The binder covers a patch of an N-acetyltransferase from Gammaproteobacteria where a beta strand lies beside a helix, with part of another helix at the edge. The strand offers nonpolar side chains and backbone groups for hydrogen bonding, while the helix beside it mixes nonpolar surface with negatively charged glutamates.

Target sequence: QKLVFIYNNENCVAIGALKTPADSYKTKVFNAAGVKDKLTTYHFEIGYIYATVSGVGNQLMEGVIEASGESAIFATTRNSNAVMQYLLPKFGLNKLGKSYKNDSGKYLLGLFGSET

The binder is a nanobody, and its starting sequence is: EVQLVESGGGLVQPGRSLTLSCAASGFTFSRSYMGWYRQAPGKQRELVAAIVNTYIKYADSVKGRFTISRDNAKNSIYLQMNSLRPEDTALYYCARRNFRENPGSIVWGQGTQVTVSS

Co-folded model of the target and the binder:
């Protein structure tokens, strides 16, 4: 797991992560989006994000992209999350396949992946 | 050790163009966060342009006139500066930002002087 730190002066105001997802979870997500053929292309998931201030989304994405090196990365987000729906493509993570329902069926998610 | 070496600065007349170059070594360059900053006498150092992978941002004061680019094969970034104005006069620094350290860090080059004057 790789951590990304965002500072305001000397204070850490946000943390983001790249993580290795569980194989079963990753397989489920890629199947649900209809892109099982892309399963082995993506190695890391954009994971835990914690911020003490608003407005740091661009910096977190900059950091996550920097931390990815040459590895392909993916993310999932709700269709209703307007901020992430805007940010992911802005930083080169494009929607893969189709939206799919979460485990409870209550909302739709999208799968996004970096270019390879 | 991270090293950043700028070149291309000089004295030019208003309205002319310059291209700054920065050669980098000591880290994995592809997708790295690289930027150009500048500092005029008596002012704080400010971001001019940054690039991470394909994402690019510019300071409002240079948007439309300056273009940042990167060449991963040469481990280099460039700043094409068109329509230069006297207020662009500054020491220009290449920078690399590391988001994975705690505390985070920026490595600076030595800077290259750009002077825009009649």
């Amino acid at each position: 797991q790789k951590l990304v730190f965002i500072y305001n002066n000397e204070n850490c105001v946000a943390i983001g992560a790249l993580k290795t997802p569980a194989d079963s979870y990753k397989t489920k997500v890629f199947n649900a989006a209809g892109v099982k053929d892309k399963l082995t292309t993506y190695h890391f998931e954009i994971g835990y994000i914690y911020a003490t201030v608003s407005g740091v989304g661009n910096q977190l994405m900059e950091g996550v992209i920097e931390a990815s090196g040459e590895s392909a990365i993916f993310a999932t987000t709700r269709n209703s999350n307007a901020v992430m729906q805007y940010l992911l493509p802005k930083f080169g993570l494009n929607k893969l396949g189709k939206s799919y329902k979460n485990d409870s069926g209550k909302y739709l998610l999208g799968l996004f992946g970096s270019e390879t | 050790e991270v090293q950043l070496v700028e070149s291309g600065g000089g004295l030019v007349q208003p309205g002319r163009s310059l291209t700054l170059s920065c050669a980098a070594s000591g880290f994995t360059f592809s997708r790295s966060y690289m930027g150009w900053y500048r500092q005029a006498p008596g002012k704080q150092r400010e971001l001019v342009a940054a690039i991470v992978n394909t994402y690019i941002k510019y300071a409002d004061s240079v948007k439309g006139r300056f273009t940042i680019s990167r060449d991963n094969a040469k481990n280099s970034i460039y700043l094409q500066m068109n329509s230069l104005r006297p207020e662009d006069t500054a020491l220009y620094y290449c920078a690399r930002r590391n988001f994975r350290e705690n505390p985070g860090s920026i490595v600076w080059g030595q800077g290259t002087q750009v002077t825009v004057s009649s």

Residues are numbered sequentially along each chain, not by an antibody scheme. All structures here are computed, and the rankings reflect predicted interface quality, not measured affinity. Each mutant is compared with the baseline, the best design so far.

At the start, the binder's CDR1 loop lies near target residues S68 to S71, and CDR2 rests on the helical surface around target E62 and I65. CDR3 reaches from that helix across to the strand.

The first mutant, Y55L in CDR2, ranks worse than the starting design. The tyrosine lies against target E62, K90 and F91, whereas the leucine version cannot be placed reliably. Leucine is hydrophobic too, but it probably lacks the reach and flat face needed to span these helices.

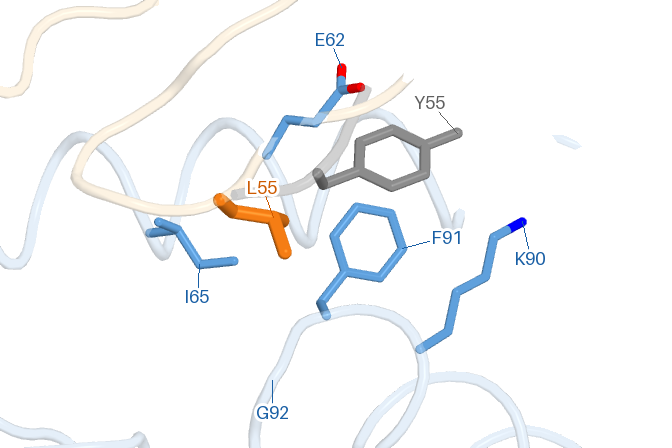
Y55L near target E62, I65, K90 and F91, with the old side chain in gray, the new one in orange and target residues in blue. These views use one predicted model apiece and draw its polar contacts as dashes; only those that persist from model to model count as bonds in the text.

R100W, in CDR3, also ranks worse. The arginine forms a salt bridge with target E66 and touches A67, although it sits near the like charge of target K2. Tryptophan removes both attraction and repulsion, and the binding mode becomes uncertain, suggesting that arginine is useful on balance.

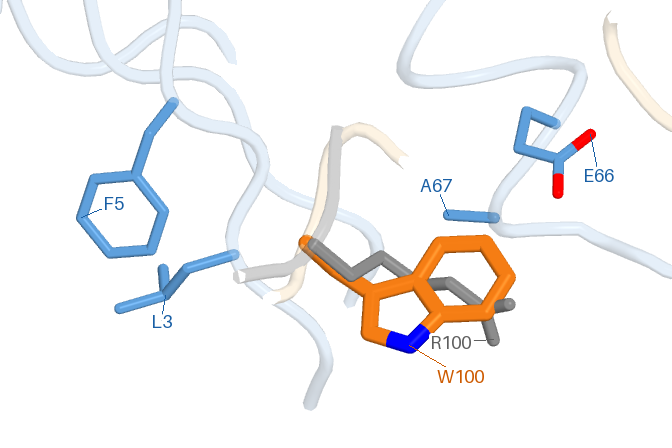
R100W beside target L3, F5, E66 and A67.

The CDR3 pair R97T/E101M ranks worse as well. Binder R97 only grazes target Q59 and E66, and binder E101 hardly reaches target F5. Such light contacts do not explain why the mutant has no dependable pose.

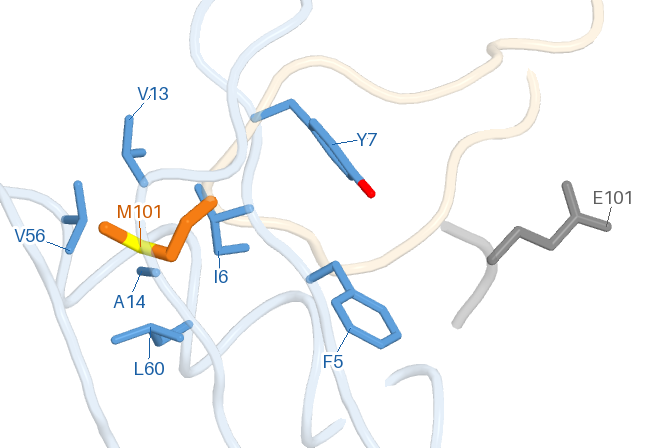
E101M laid onto the baseline pose, near target F5, I6 and Y7.

With S32T in CDR1, the ranking is about the same. Threonine, like serine, just brushes target E66. Nearby, binder S30 and R31 lose their hydrogen bonds to the target, while R31 comes to rest against target E70. The rearrangement brings no clear benefit, so serine stays.

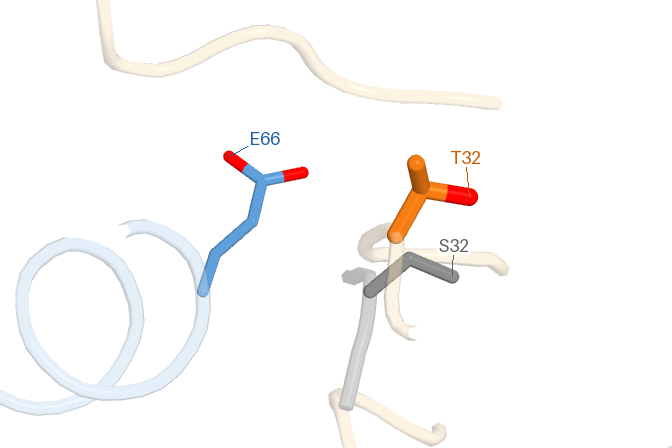
S32T next to target E66.

R97F/P103D ranks far worse. Binder R97 has little contact to lose, but P103, also in CDR3, sits against target Y7, and the mutant finds no convincing placement. Trading a rigid, nonpolar proline for a charge may unsettle the loop, although the new phenylalanine could also be responsible.

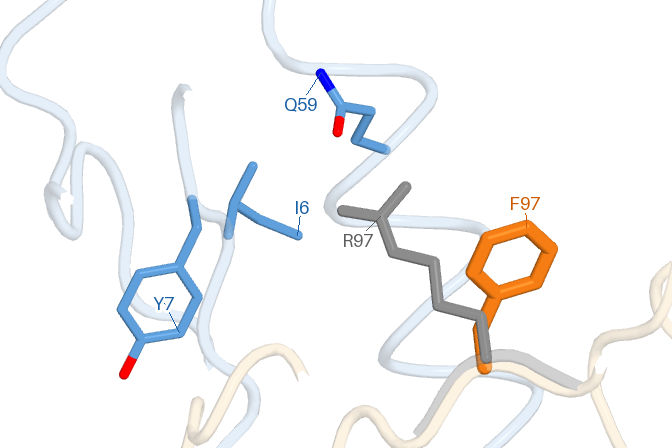
R97F superimposed on the baseline pose, with target I6, Y7 and Q59.

R97K ranks better and becomes the baseline. Arginine skims target Q59 and E66, and lysine skims only E66, so direct contacts do not account for the gain. One possibility is that lysine fits the loop more easily while keeping a positive charge near the acidic helix.

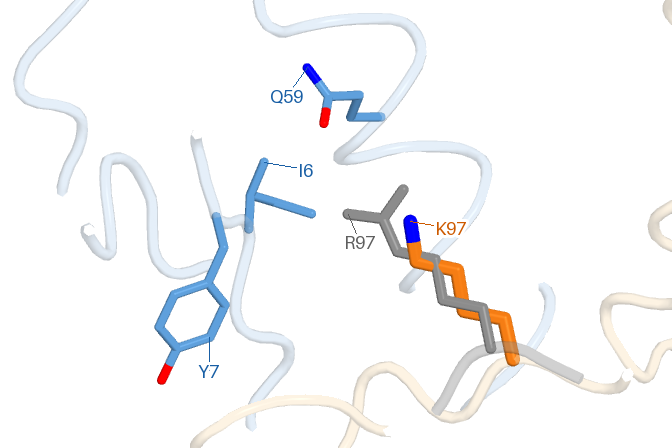
R97K with target I6, Y7 and Q59.

On this new baseline, R100S/E101P ranks far worse. Binder R100 pairs with target E66 and leans on A67, while binder E101 lies at the fringe of target F5 and Y7. No reliable complex emerges for the mutant. Serine cannot form the salt bridge and proline restricts the backbone, and either might cause the drop.

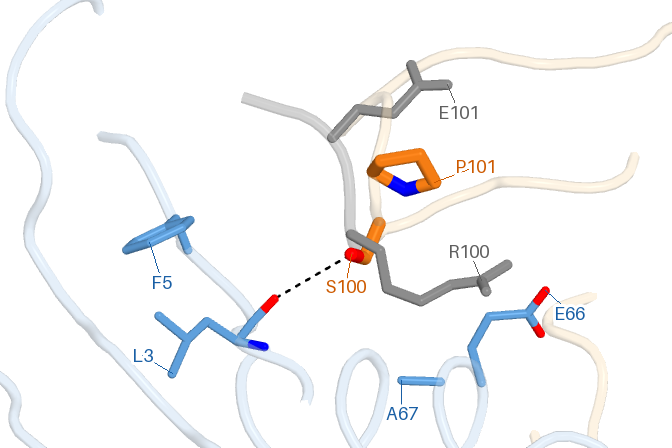
R100S/E101P near target L3, F5, E66 and A67.

The mutant R31N/R100Y ranks worse. In CDR1, R31 hydrogen-bonds to target S68 and the backbone of S71 and E115, and touches G69; asparagine keeps only the G69 contact. Binder Y100 lies against target K2, E66 and A67, but without a salt bridge. Binder Y55, F99 and N102 also lose some packing, so the cost may be spread across the interface.

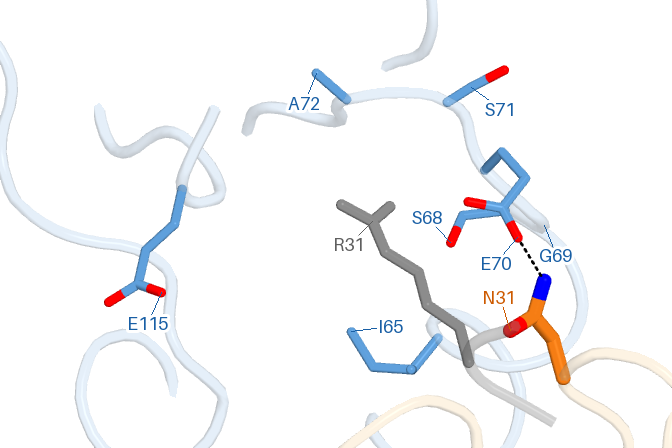
R31N among target S68, G69, S71 and E115.

S30R leaves the ranking essentially unchanged. The CDR1 serine scarcely meets target G69 and E70, whereas arginine packs against E70 and forms a salt bridge with it. An ion pair at the rim may add little because water competes for both charges. The replacement is not carried forward.

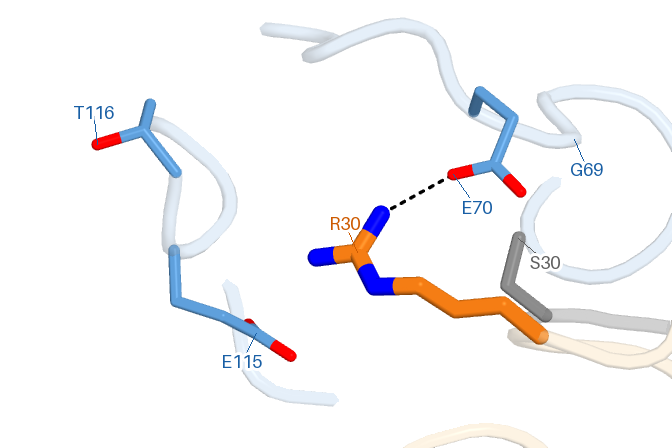
S30R near target G69, E70 and E115.

Combining R31T/Y55I gives a design that ranks far worse. It removes both the arginine that bonds around target S68 and the ring that covers target E62, K90 and F91, and its position on the target is unresolved. This agrees with Y55L in suggesting that an aliphatic chain is a poor substitute for tyrosine, though the threonine may contribute.

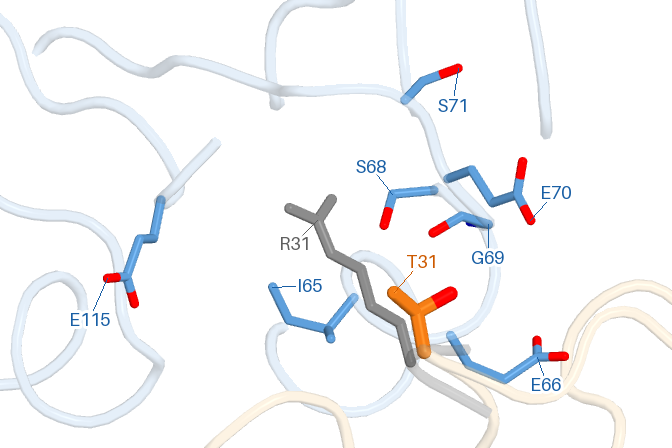
R31T laid onto the baseline pose, with target S68, G69, S71 and E115.

R31S/F99N likewise ranks far worse. Besides shortening binder R31, it replaces the CDR3 phenylalanine that sits between target V4 and I6 on the strand and E62, G63 and E66 on the helix. The backbone of F99 also hydrogen-bonds to that of target F5. The mutant has no trustworthy pose. A small polar amide is probably ill suited to this groove, but the pair does not isolate that effect.

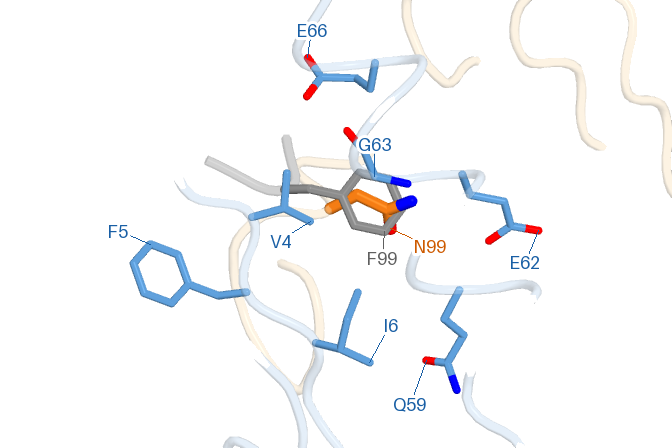
F99N overlaid on the baseline pose, among target V4, I6, E62, G63 and E66.

Y55N/K97T ranks far worse, too. Asparagine cannot reproduce the tyrosine's broad contact with target E62, K90 and F91, and threonine removes a positive charge at the margin of target E66. The prediction settles on no clear arrangement, and either replacement could be involved.

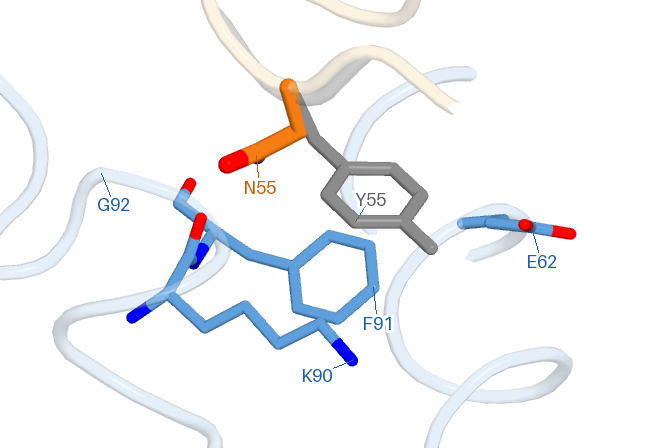
Y55N placed on the baseline pose, beside target E62, K90 and F91.

R31A/E101L ranks better, and both replacements enter the baseline. Alanine gives up the arginine's hydrogen bonds and only grazes target E66 and G69, while leucine remains as marginal to target F5 and Y7 as the glutamate it replaces. Elsewhere, the backbone of binder Y33 gains a hydrogen bond to target E66, and binder N53 bonds to target S68 and the backbone of I65. In exchange, Y33 leaves target E62, and binder R96 and R100 lose their salt bridges to target E66. A small residue at 31 may let neighboring loops settle against the helix, but neither replacement can be credited alone.

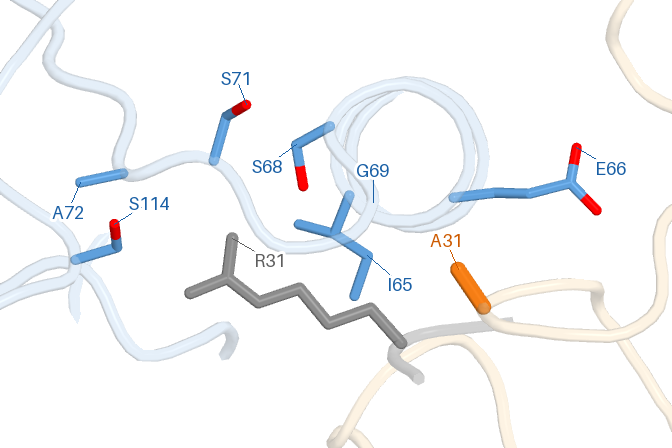
R31A with target I65, E66, S68, G69 and S71.

Next, S32K ranks far worse. The serine makes only glancing contact with target E66, and the lysine mutant cannot be positioned with confidence. A nearby opposite charge is evidently not enough to make lysine suitable in this sequence.

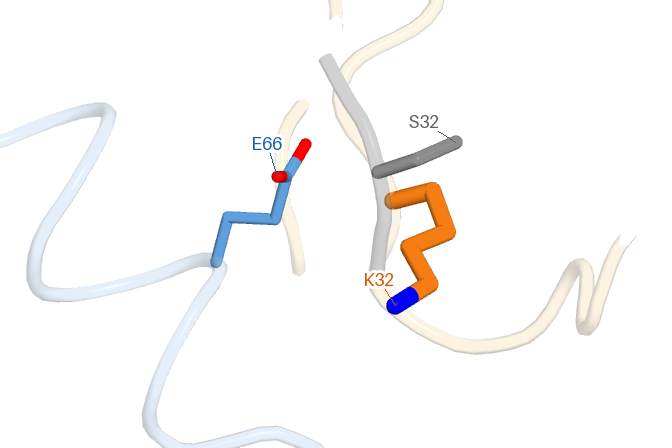
S32K beside target E66.

S32K/L101E ranks better and is adopted as the baseline. Binder K32 now packs against target E66, while the restored E101 has no persistent target contact. Binder R96 regains its salt bridge to target E66, and binder R100 and P103 gain packing on target V4 and F5, respectively. Binder N102 and G104 lose their hydrogen bonds to target Y7, and N102 also leaves F5.

This mutant differs from the previous one only at position 101, so a residue with almost no target contact decides how the K32 design fares. The glutamate may balance the added positive charge or help organize the binder's loops.

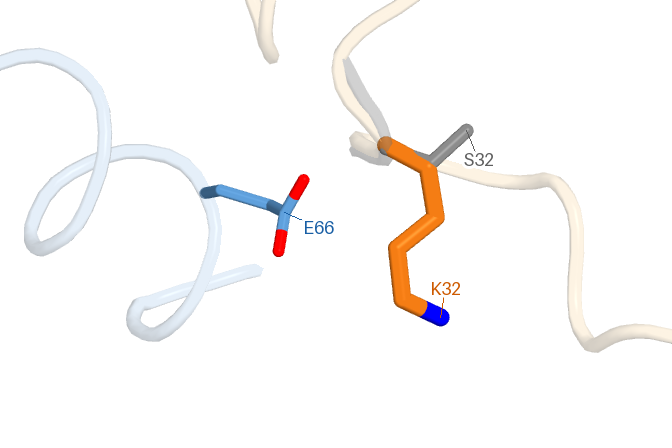
S32K, from the S32K/L101E mutant, beside target E66.

K32S/V52Y ranks far worse. Binder K32 rests on target E66, and V52 in CDR2 fits against target E62, I65 and E66. With both replaced, the pose is uncertain. Tyrosine is plausibly too large for the valine's place on the helix, although losing the lysine may matter as well.

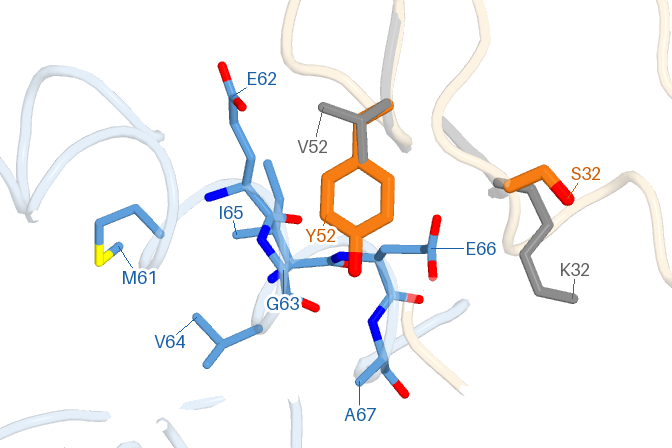
K32S/V52Y laid onto the baseline pose, against target E62, I65 and E66.

The single replacement F99M ranks far worse. Methionine still touches target E62, G63 and E66, but loses the contacts with V4 and I6 and the backbone hydrogen bond to F5. Binder R100 and P103 also lose some strand packing, and the R96 salt bridge goes, while binder A31 gains contact with target G69. The rigid ring appears to engage strand and helix together in a way that a flexible nonpolar chain does not.

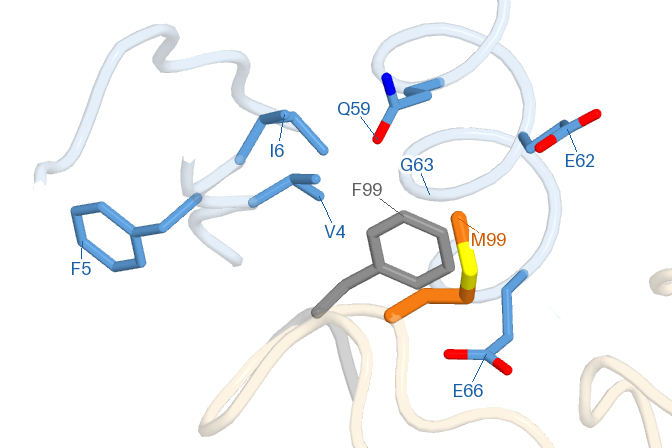
F99M among target V4, F5, I6, E62, G63 and E66.

With R100D, the design again ranks far worse. In this baseline, the arginine lies along target K2, L3 and V4 and hydrogen-bonds to the L3 backbone. Aspartate loses those contacts and puts a negative charge close to target E66. Both its shorter reach and the repulsion probably count against it.

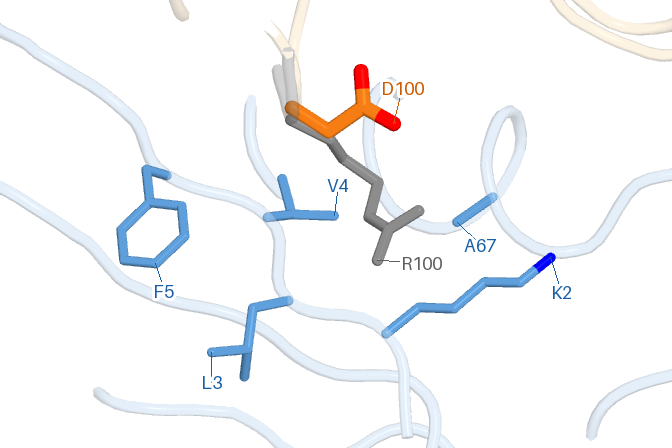
R100D near target K2, L3, V4 and A67.

V52W/N53G, in CDR2, ranks far worse. The valine sits on the target helix, while the asparagine hydrogen-bonds to target S68 and the backbone of I65 and G69. The mutant yields no well-defined complex. Tryptophan may crowd the helix and glycine has no side chain for bonding, but their effects cannot be separated.

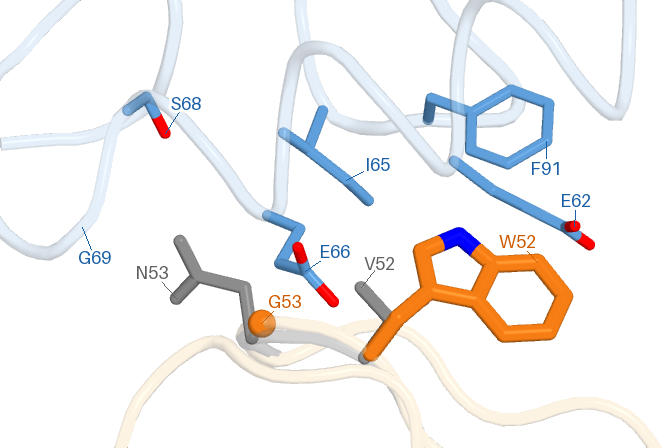
V52W/N53G with target E62, I65, E66, S68 and G69.

The best design overall carries R31A/S32K/R97K, with position 101 back at its original glutamate. It ranks far better than the start, and its interface is predicted with confidence.

Final sequence: EVQLVESGGGLVQPGRSLTLSCAASGFTFSAKYMGWYRQAPGKQRELVAAIVNTYIKYADSVKGRFTISRDNAKNSIYLQMNSLRPEDTALYYCARKNFRENPGSIVWGQGTQVTVSS

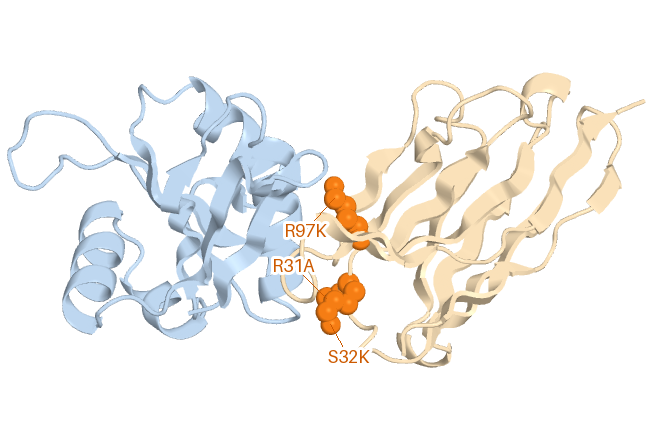
The whole final complex, with the target in pale blue, the binder in pale orange and the R31A/S32K/R97K side chains as orange spheres.

For this target, the predictions favor a binder that holds strand and helix together. Binder F99 supplies an aromatic ring between them and pairs its backbone with target F5, while the long, positive R100 and the compact P103 extend along the strand. On the helical side, the favored arrangement has a small hydrophobic residue at binder position 52, a hydrogen-bonding asparagine at 53, and a tyrosine at 55 against target I65, K90 and F91. Binder K57 and R96 meet target E62 and E66 with positive charges.

Around this core, the predictions favor lysine at binder position 97, accommodate alanine at 31, and accept lysine at 32 with glutamate, but not leucine, at 101. They argue against removing the rings at 55 and 99, placing a negative charge at 100 and, less certainly, adding bulk at 52. An extra salt bridge at the rim, as from position 30, should not be assumed to improve predicted binding.